Scientist: The target is the CheB-type methylesterase domain of protein-glutamate methylesterase/protein-glutamine glutaminase 2 from Hahella chejuensis: IAGANKIAALGTSTGGTQALEYVLTRLPRNCPGIVIVQHMPEKFTAAFAERLNSICELEILEAESGHQVAPGRALIAPGGKHMLLRRSGAQYFVEIMSGPPVNRHRPSVDVLFRSVAQAAGRNALGVIMTGMGDDGAKGLLEMRNAGALTIGQDERSCIVYGMPKEAAKIGAVTREISLERIPQCVL

The starting minibinder is: MTAEELAEKIEKKIKEPYDEVQKQLDELMKALRRLKKALRKGDDDDDEDKKKVKEEIEDFEMEIEKFLQSVDFFQLVLKRAAEEIEKFLKEN

Predicted starting complex, target first:
């Protein structure tokens, strides 16, 4: 029941808008529910979600508190706030919360990944992708320690091999996978 | 839709992301100037001057990141504009 719902959590920064477009346009309507942080200027997250929604088979939304995480839906954290995964019984949903930047980012990938570790544990896949800095590395390690499968985008396919590199350095990454293979891993 | 209407729609979509790139480039250049100033003072091997240089390097790196994030989104906007133009030409 609850264990039948798998979810994927994706964290991206520099190069991530193109990487996310690549991954999401290759996913069918029956893919697991997805929660996403993309570091980008705050006022553009709504436009980014709207664009992706128009070209994907999935439903892609800028997240609001209470949105359910369900197969065929991807939720993008709104700029200027943090997004956390929550669980109620057999269902996953998100909360959007105000707060200070974490690792200089709001939304922060670490905030999302930590909440996924707590709410989903082994039912989650964590994917850290192209980007500068180290946001998401510690949160991905928490996901791995909670039993989740954890993937880092490999150096060859990254625009910036920063966030996945830092995650790998602290042992957070179970497998390094090229961008081209990530859609299959999410399925 | 007419060609003129398409052009105006595209310009409107490009303008705000373009302005953000310009703003972030300005902030990056300001950070570089601060770093240059700190490097000249830090050359005298004083511990406080070295600490200031480290802080300015970190600030410059953050501004690089912000600038690149703005460019990343701007690239996506330009790609979509090109696709809209191509579609219009095929239909007219």
């Amino acid at each position: 029941i609850a264990g039948a719902n798998k979810i994927a959590a994706l964290g991206t920064s520099t190069g991530g808008t193109q990487a996310l477009e690549y991954v999401l346009t290759r996913l069918p309507r029956n893919c697991p529910g997805i929660v996403i942080v993309q570091h980008m200027p705050e006022k553009f997250t709504a436009a980014f979600a709207e664009r992706l929604n128009s070209i994907c088979e999935l439903e892609i939304l800028e997240a609001e508190s209470g949105h359910q995480v369900a197969p065929g839906r991807a939720l993008i954290a709104p700029g200027g706030k943090h997004m956390l995964l929550r669980r109620s019984g057999a269902q996953y949903f998100v909360e959007i919360m105000s707060g200070p930047p974490v690792n200089r980012h709001r939304p922060s990938v670490d905030v999302l990944f930590r909440s996924v570790a707590q709410a989903a544990g082994r039912n989650a896949l964590g994917v850290i992708m192209t980007g500068m800095g180290d946001d998401g590395a510690k949160g991905l390690l928490e996901m791995r320690n909670a039993g989740a499968l954890t993937i880092g985008q490999d150096e060859r396919s990254c625009i910036v091999y920063g966030m996945p590199k830092e995650a790998a350095k602290i042992g957070a990454v179970t497998r390094e996978i090229s961008l081209e293979r990530i859609p299959q891993c999410v399925l | 839709m007419t060609a003129e209407e398409l052009a105006e729609k595209i310009e409107k979509k490009i303008k705000e992301p373009y302005d953000e790139v310009q703003k972030q480039l300005d902030e990056l250049m300001k950070a570089l100037r601060r770093l240059k100033k700190a490097l000249r003072k830090g050359d005298d091997d004083d511990d406080e001057d070295k600490k200031k240089v480290k802080e300015e390097i970190e600030d410059f790196e953050m501004e690089i990141e912000k600038f690149l994030q703005s460019v990343d989104f701007f690239q996506l906007v330009l790609k979509r504009a090109a696709e809209e133009i191509e579609k219009f030409l095929k239909e007219n």

Colleague: Every structure and binding outcome here is predicted rather than measured.

Scientist: The first candidate swaps the binder's aspartate 72 to tyrosine, glutamine 75 to phenylalanine and arginine 80 to methionine. The originals hydrogen-bond to target Thr17 and Gln18 and form a salt bridge with Glu21, respectively. How well does it bind?

Colleague: Probably far less well. No reliable pose emerges. Removing these polar contacts may be responsible, but no single swap can be blamed.

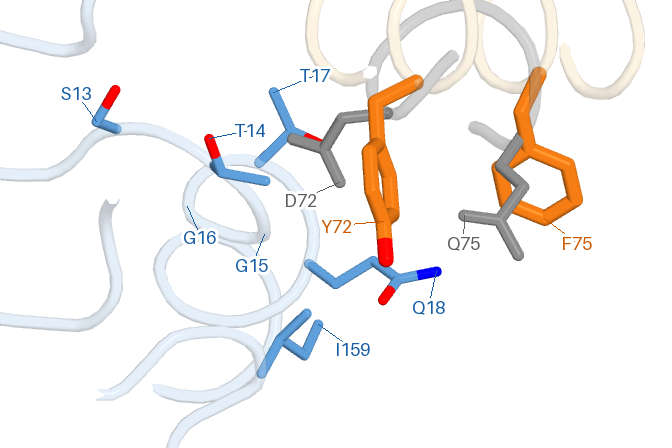
Aspartate 72 to tyrosine and glutamine 75 to phenylalanine near target Thr17 and Gln18, with old side chains gray, new ones orange and target residues blue. Here and below, any dashes link polar atoms that lie close in one sampled model; the text follows the consensus of the predictions, so the two can differ.

Scientist: Summarise the consequence of proline 17 to histidine, glutamate 61 to serine and glutamine 75 to methionine. The proline rests against target Phe44, the glutamate grazes Met132 and the glutamine bonds to Gln18.

Colleague: Sharply reduced predicted binding, with no dependable placement to show which swap matters.

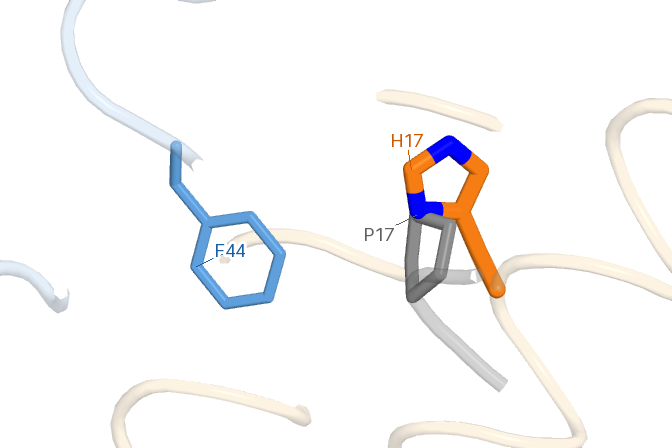
Proline 17 to histidine beside target Phe44.

Scientist: Does swapping glutamate 20 to serine, aspartate 72 to asparagine and phenylalanine 73 to leucine hurt? On the target, the glutamate meets Pro41, Lys43 and Phe44, the aspartate Gly15 and Thr17, and the phenylalanine Met40, Phe44 and Phe48.

Colleague: Yes, predicted binding suffers badly. The pose is uncertain, though losing negative charges and an aromatic ring could weaken both polar and hydrophobic contacts.

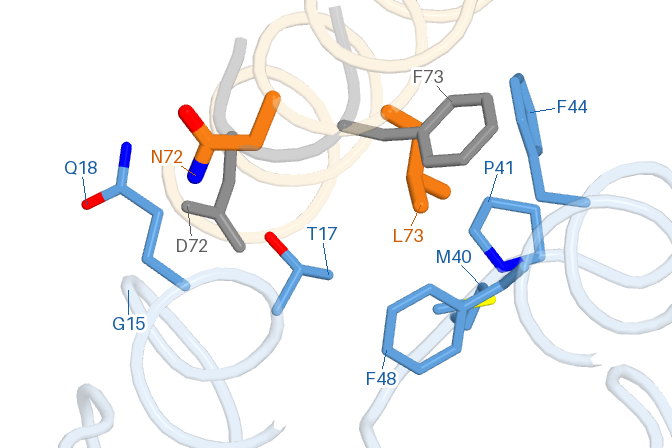
Phenylalanine 73 to leucine and aspartate 72 to asparagine near target Thr17, Met40 and Phe44.

Scientist: How well does it bind after glutamate 16 to asparagine, glutamate 20 to lysine and glutamate 83 to threonine? The first two pair with target Lys43, while the third brushes Arg51.

Colleague: Probably much less well. There is no trustworthy pose, but replacing target Lys43's acidic partners, one with a positive charge, plausibly turns attraction into repulsion.

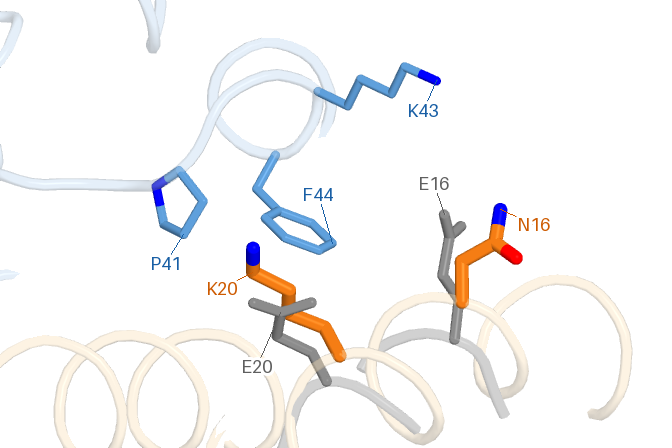
Glutamate 20 to lysine and glutamate 16 to asparagine near target Lys43 and Phe44.

Scientist: What follows from glutamate 84 to aspartate, at a second-helix position without lasting target contact?

Colleague: Essentially unaltered predicted binding. The shorter acid also finds no steady partner. Contacts shift elsewhere, including a new salt bridge from binder Asp59 to target Arg104, but the swap isn't kept.

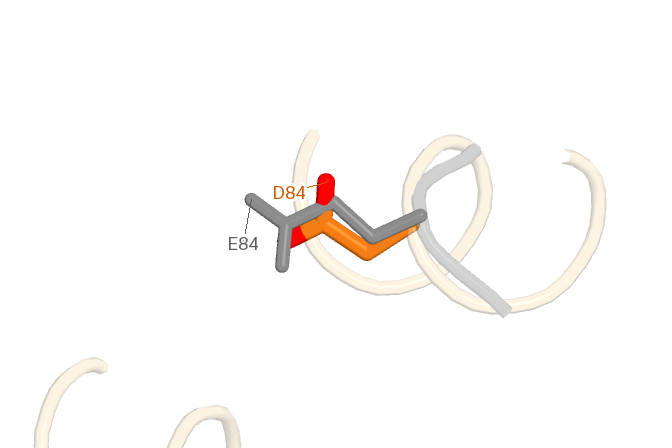
Glutamate 84 to aspartate, with no target residue close enough to draw.

Scientist: Does phenylalanine 74 to tyrosine hurt? That ring also lacks a steady target partner.

Colleague: No, modelled binding is essentially unchanged. Tyrosine makes no lasting contact either, so its hydroxyl presumably adds little. The starting design remains the baseline.

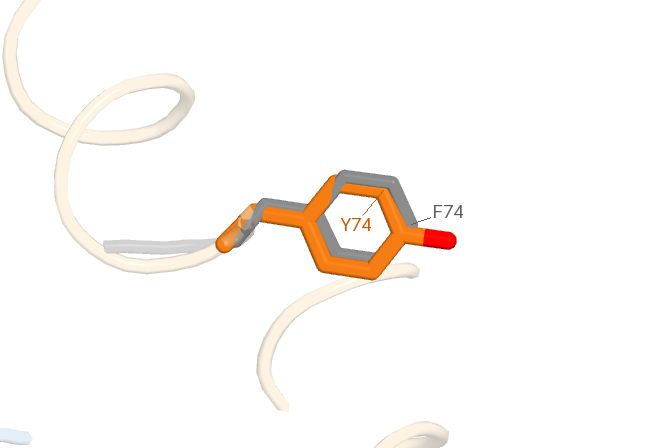
Phenylalanine 74 to tyrosine on the binder.

Scientist: How does it bind with glutamate 16 to tyrosine, glutamine 69 to histidine and phenylalanine 73 to leucine? The glutamate contacts target Lys43 and Phe44, the glutamine Ser13 and His39, and the phenylalanine the hydrophobic patch around Met40.

Colleague: Probably far less well. No convincing complex forms. Both candidates with leucine at 73 fare poorly, but neither isolates it.

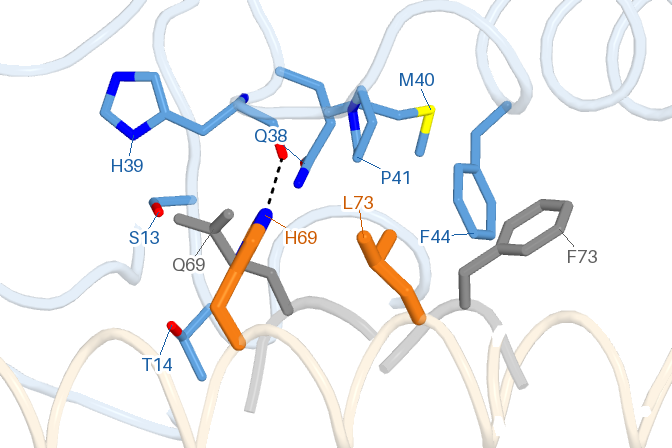
Glutamine 69 to histidine and phenylalanine 73 to leucine near target Ser13, His39 and Phe44.

Scientist: Summarise aspartate 72 to leucine alone. The aspartate lies against target Gly15 and hydrogen-bonds to Thr17's backbone and side chain.

Colleague: Greatly reduced predicted binding, without a reliable pose. Leucine branches similarly, but its side chain cannot accept hydrogen bonds, suggesting this target helix's start needs a polar partner.

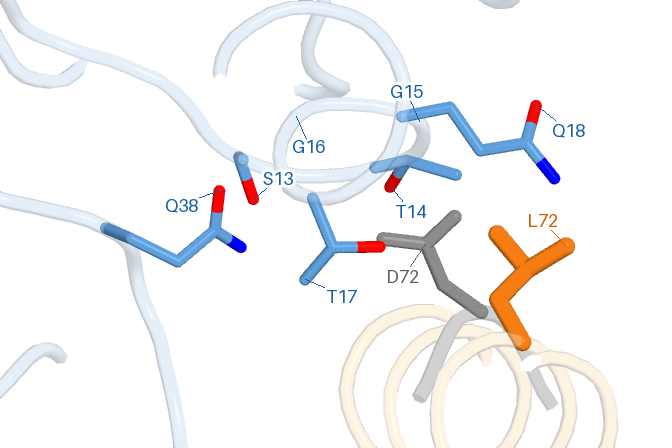
Aspartate 72 to leucine near target Gly15, Gly16 and Thr17.

Scientist: Does combining glutamate 65 to arginine, glutamine 69 to serine and aspartate 72 to glutamate hurt? The originals hydrogen-bond to target His105, Ser13 and Thr17, respectively.

Colleague: Yes, severely, according to the prediction. Placement is uncertain. Reversing one charge while changing its neighbours' reach may disrupt that row of bonds.

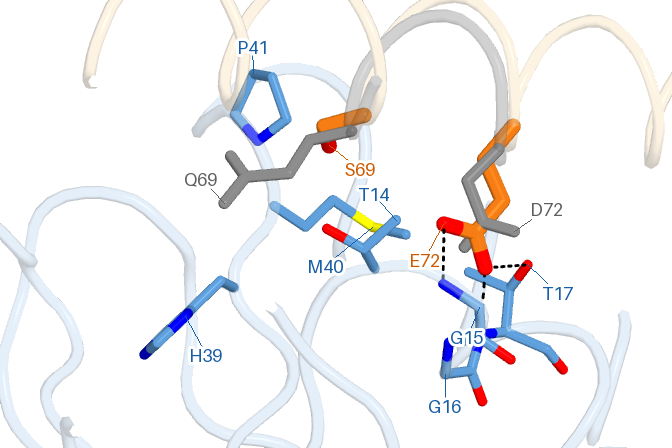
Aspartate 72 to glutamate and glutamine 69 to serine near target Thr17 and His39.

Scientist: How well does it bind after lysine 13 to phenylalanine? This first-helix lysine has no persistent target contact.

Colleague: Probably better, and this becomes the baseline. Phenylalanine has no steady target partner either. Binder Asp72 gains a hydrogen bond to target Gly15's backbone, but the contacts don't explain how the swap helps.

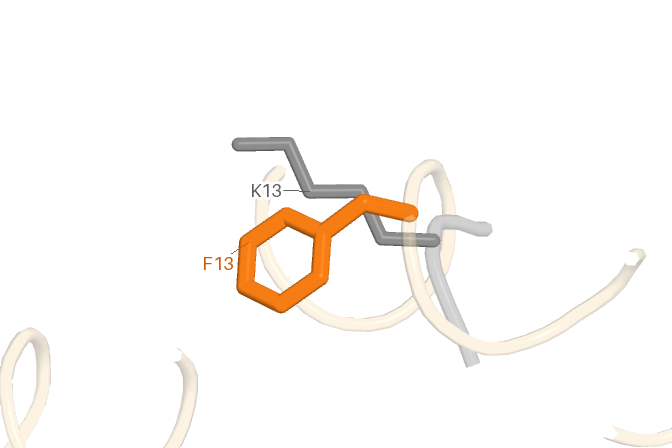
Lysine 13 to phenylalanine on the binder.

Scientist: What comes of glutamate 58 to proline, aspartate 72 to glutamate and phenylalanine 73 to isoleucine? The originals respectively skim target Arg104, bond to Gly15 and Thr17, and nestle among Met40, Phe44 and Phe48.

Colleague: Much weaker predicted binding. Binder Glu72 still bonds to the target backbone, but Ile73 touches target Pro41 and Phe44, losing Met40 and Phe48. The binder's first helix also loses some packing. Pro58 makes no steady contact and may distort the second helix, so several causes are possible.

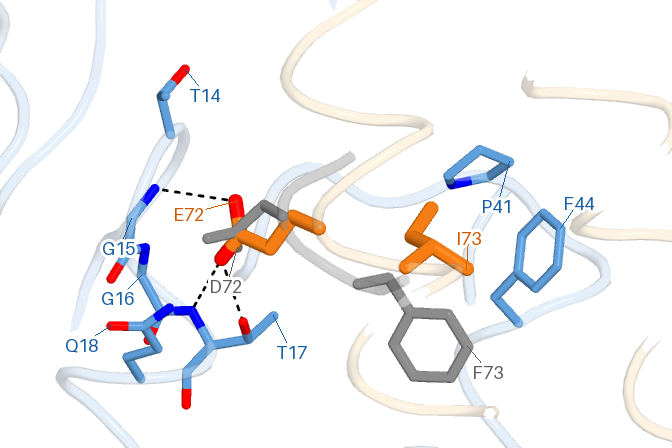
Aspartate 72 to glutamate and phenylalanine 73 to isoleucine near target Thr17, Pro41 and Phe44.

Scientist: Does glutamine 69 to asparagine hurt? In this baseline, the glutamine simply leans on target His39.

Colleague: No, it is predicted to help, and it joins the baseline. Asparagine hydrogen-bonds to target Ser13 and Thr14 and to the backbones of Thr14 and His39. Binder Glu58 also pairs with target Arg104. The shorter amide seems to fit these loops, whereas histidine and serine appear only alongside other swaps and can't be judged alone.

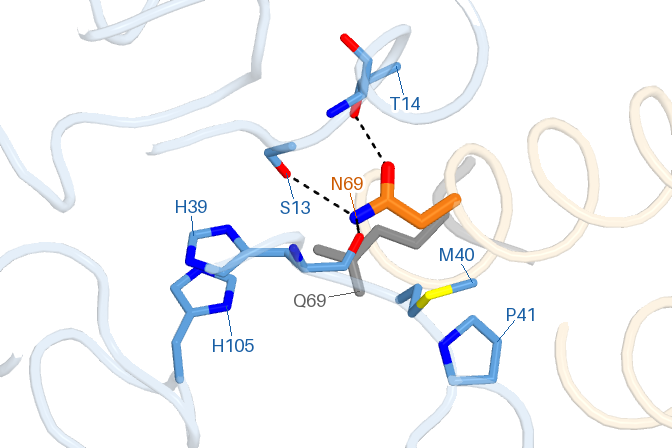
Glutamine 69 to asparagine near target Ser13, Thr14 and His39.

Scientist: How does it bind after phenylalanine 67 to histidine? The phenylalanine makes no sustained target contact.

Colleague: Probably far less well. Histidine makes none either, and the scattered contact changes elsewhere offer no clear explanation. Perhaps the hydrophobic ring supports the binder's own fold.

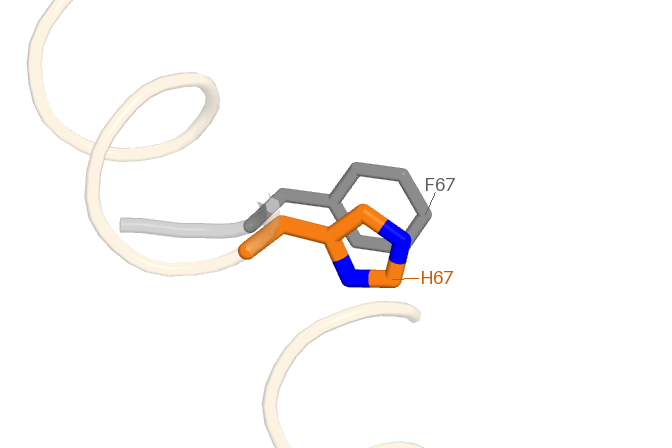
Phenylalanine 67 to histidine on the binder.

Scientist: Summarise lysine 9 to alanine, arginine 80 to tryptophan and glutamate 84 to aspartate. The arginine now just grazes target Arg51, and the others have no steady target partners.

Colleague: Enhanced predicted binding, so all three enter the baseline. Binder Trp80 lies against target Glu21, Phe48 and Arg51, hydrogen-bonding to Glu21 and, through its own backbone, Arg51. Binder Asp84 forms a salt bridge with that arginine, while Ala9 stays unengaged. The broad ring plausibly contributes, since aspartate alone is neutral in the starting design, but nothing isolates it.

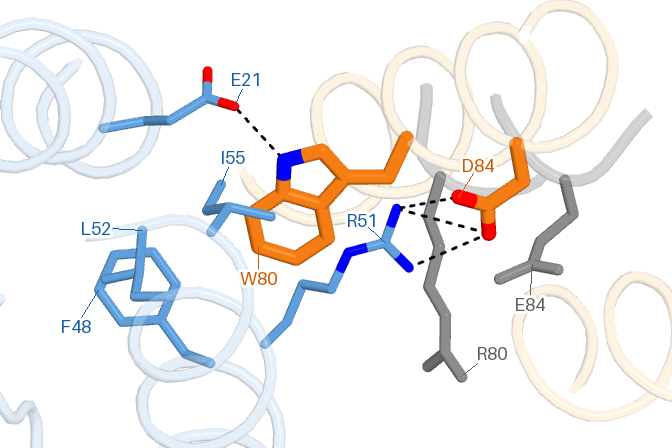
Arginine 80 to tryptophan and glutamate 84 to aspartate near target Glu21, Phe48 and Arg51.

Scientist: Does glutamate 65 to tyrosine hurt? The glutamate hydrogen-bonds to target Ser13 and His105 and touches Met132.

Colleague: Yes, expected binding falls steeply. Tyrosine rests against target Met132 and Gly133 but loses the hydrogen bonds, which packing apparently cannot replace.

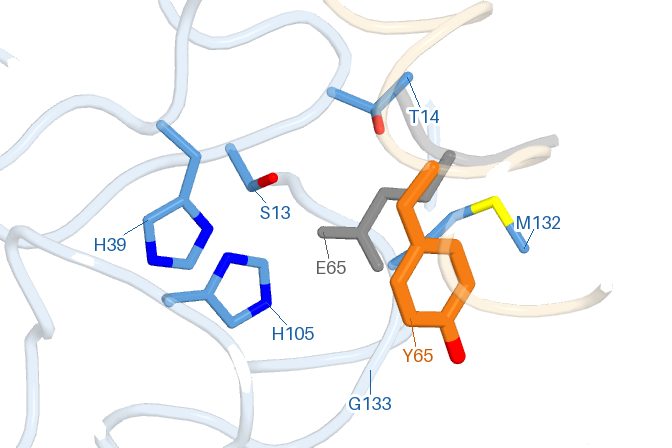
Glutamate 65 to tyrosine near target Ser13, His105 and Met132.

Scientist: Which design comes out best?

Colleague: The one carrying Ala9, Phe13, Asn69, Trp80 and Asp84, predicted to bind far better than the start: MTAEELAEAIEKFIKEPYDEVQKQLDELMKALRRLKKALRKGDDDDDEDKKKVKEEIEDFEMEIEKFLNSVDFFQLVLKWAAEDIEKFLKEN

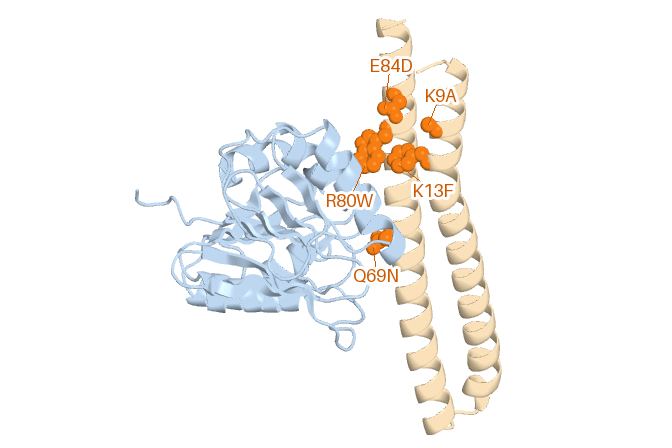
The final complex, with the target pale blue, the binder pale orange and side chains differing from the start as orange spheres.

Scientist: What does this target want from a binder?

Colleague: The predictions favor a polar row on the binder's second helix: Glu65 for target Ser13 and His105, a short amide at 69 for target Ser13, Thr14 and His39, and Asp72 for target Thr17. Beside it, binder Phe73, Leu76 and Trp80 cover the hydrophobic surface around target Phe48. Complementary charges line the edges, with binder acids at 20, 58, 59 and 84 facing target Lys43, Arg104 and Arg51, and binder Lys79 facing target Glu21.

They also favor phenylalanines at binder positions 13 and 67, despite no steady target contact. The clearest things to avoid are leucine at 72, tyrosine at 65 and histidine at 67. Shrinking Phe73 or reversing the binder's interface charges also looks risky, though that evidence comes only from combined swaps.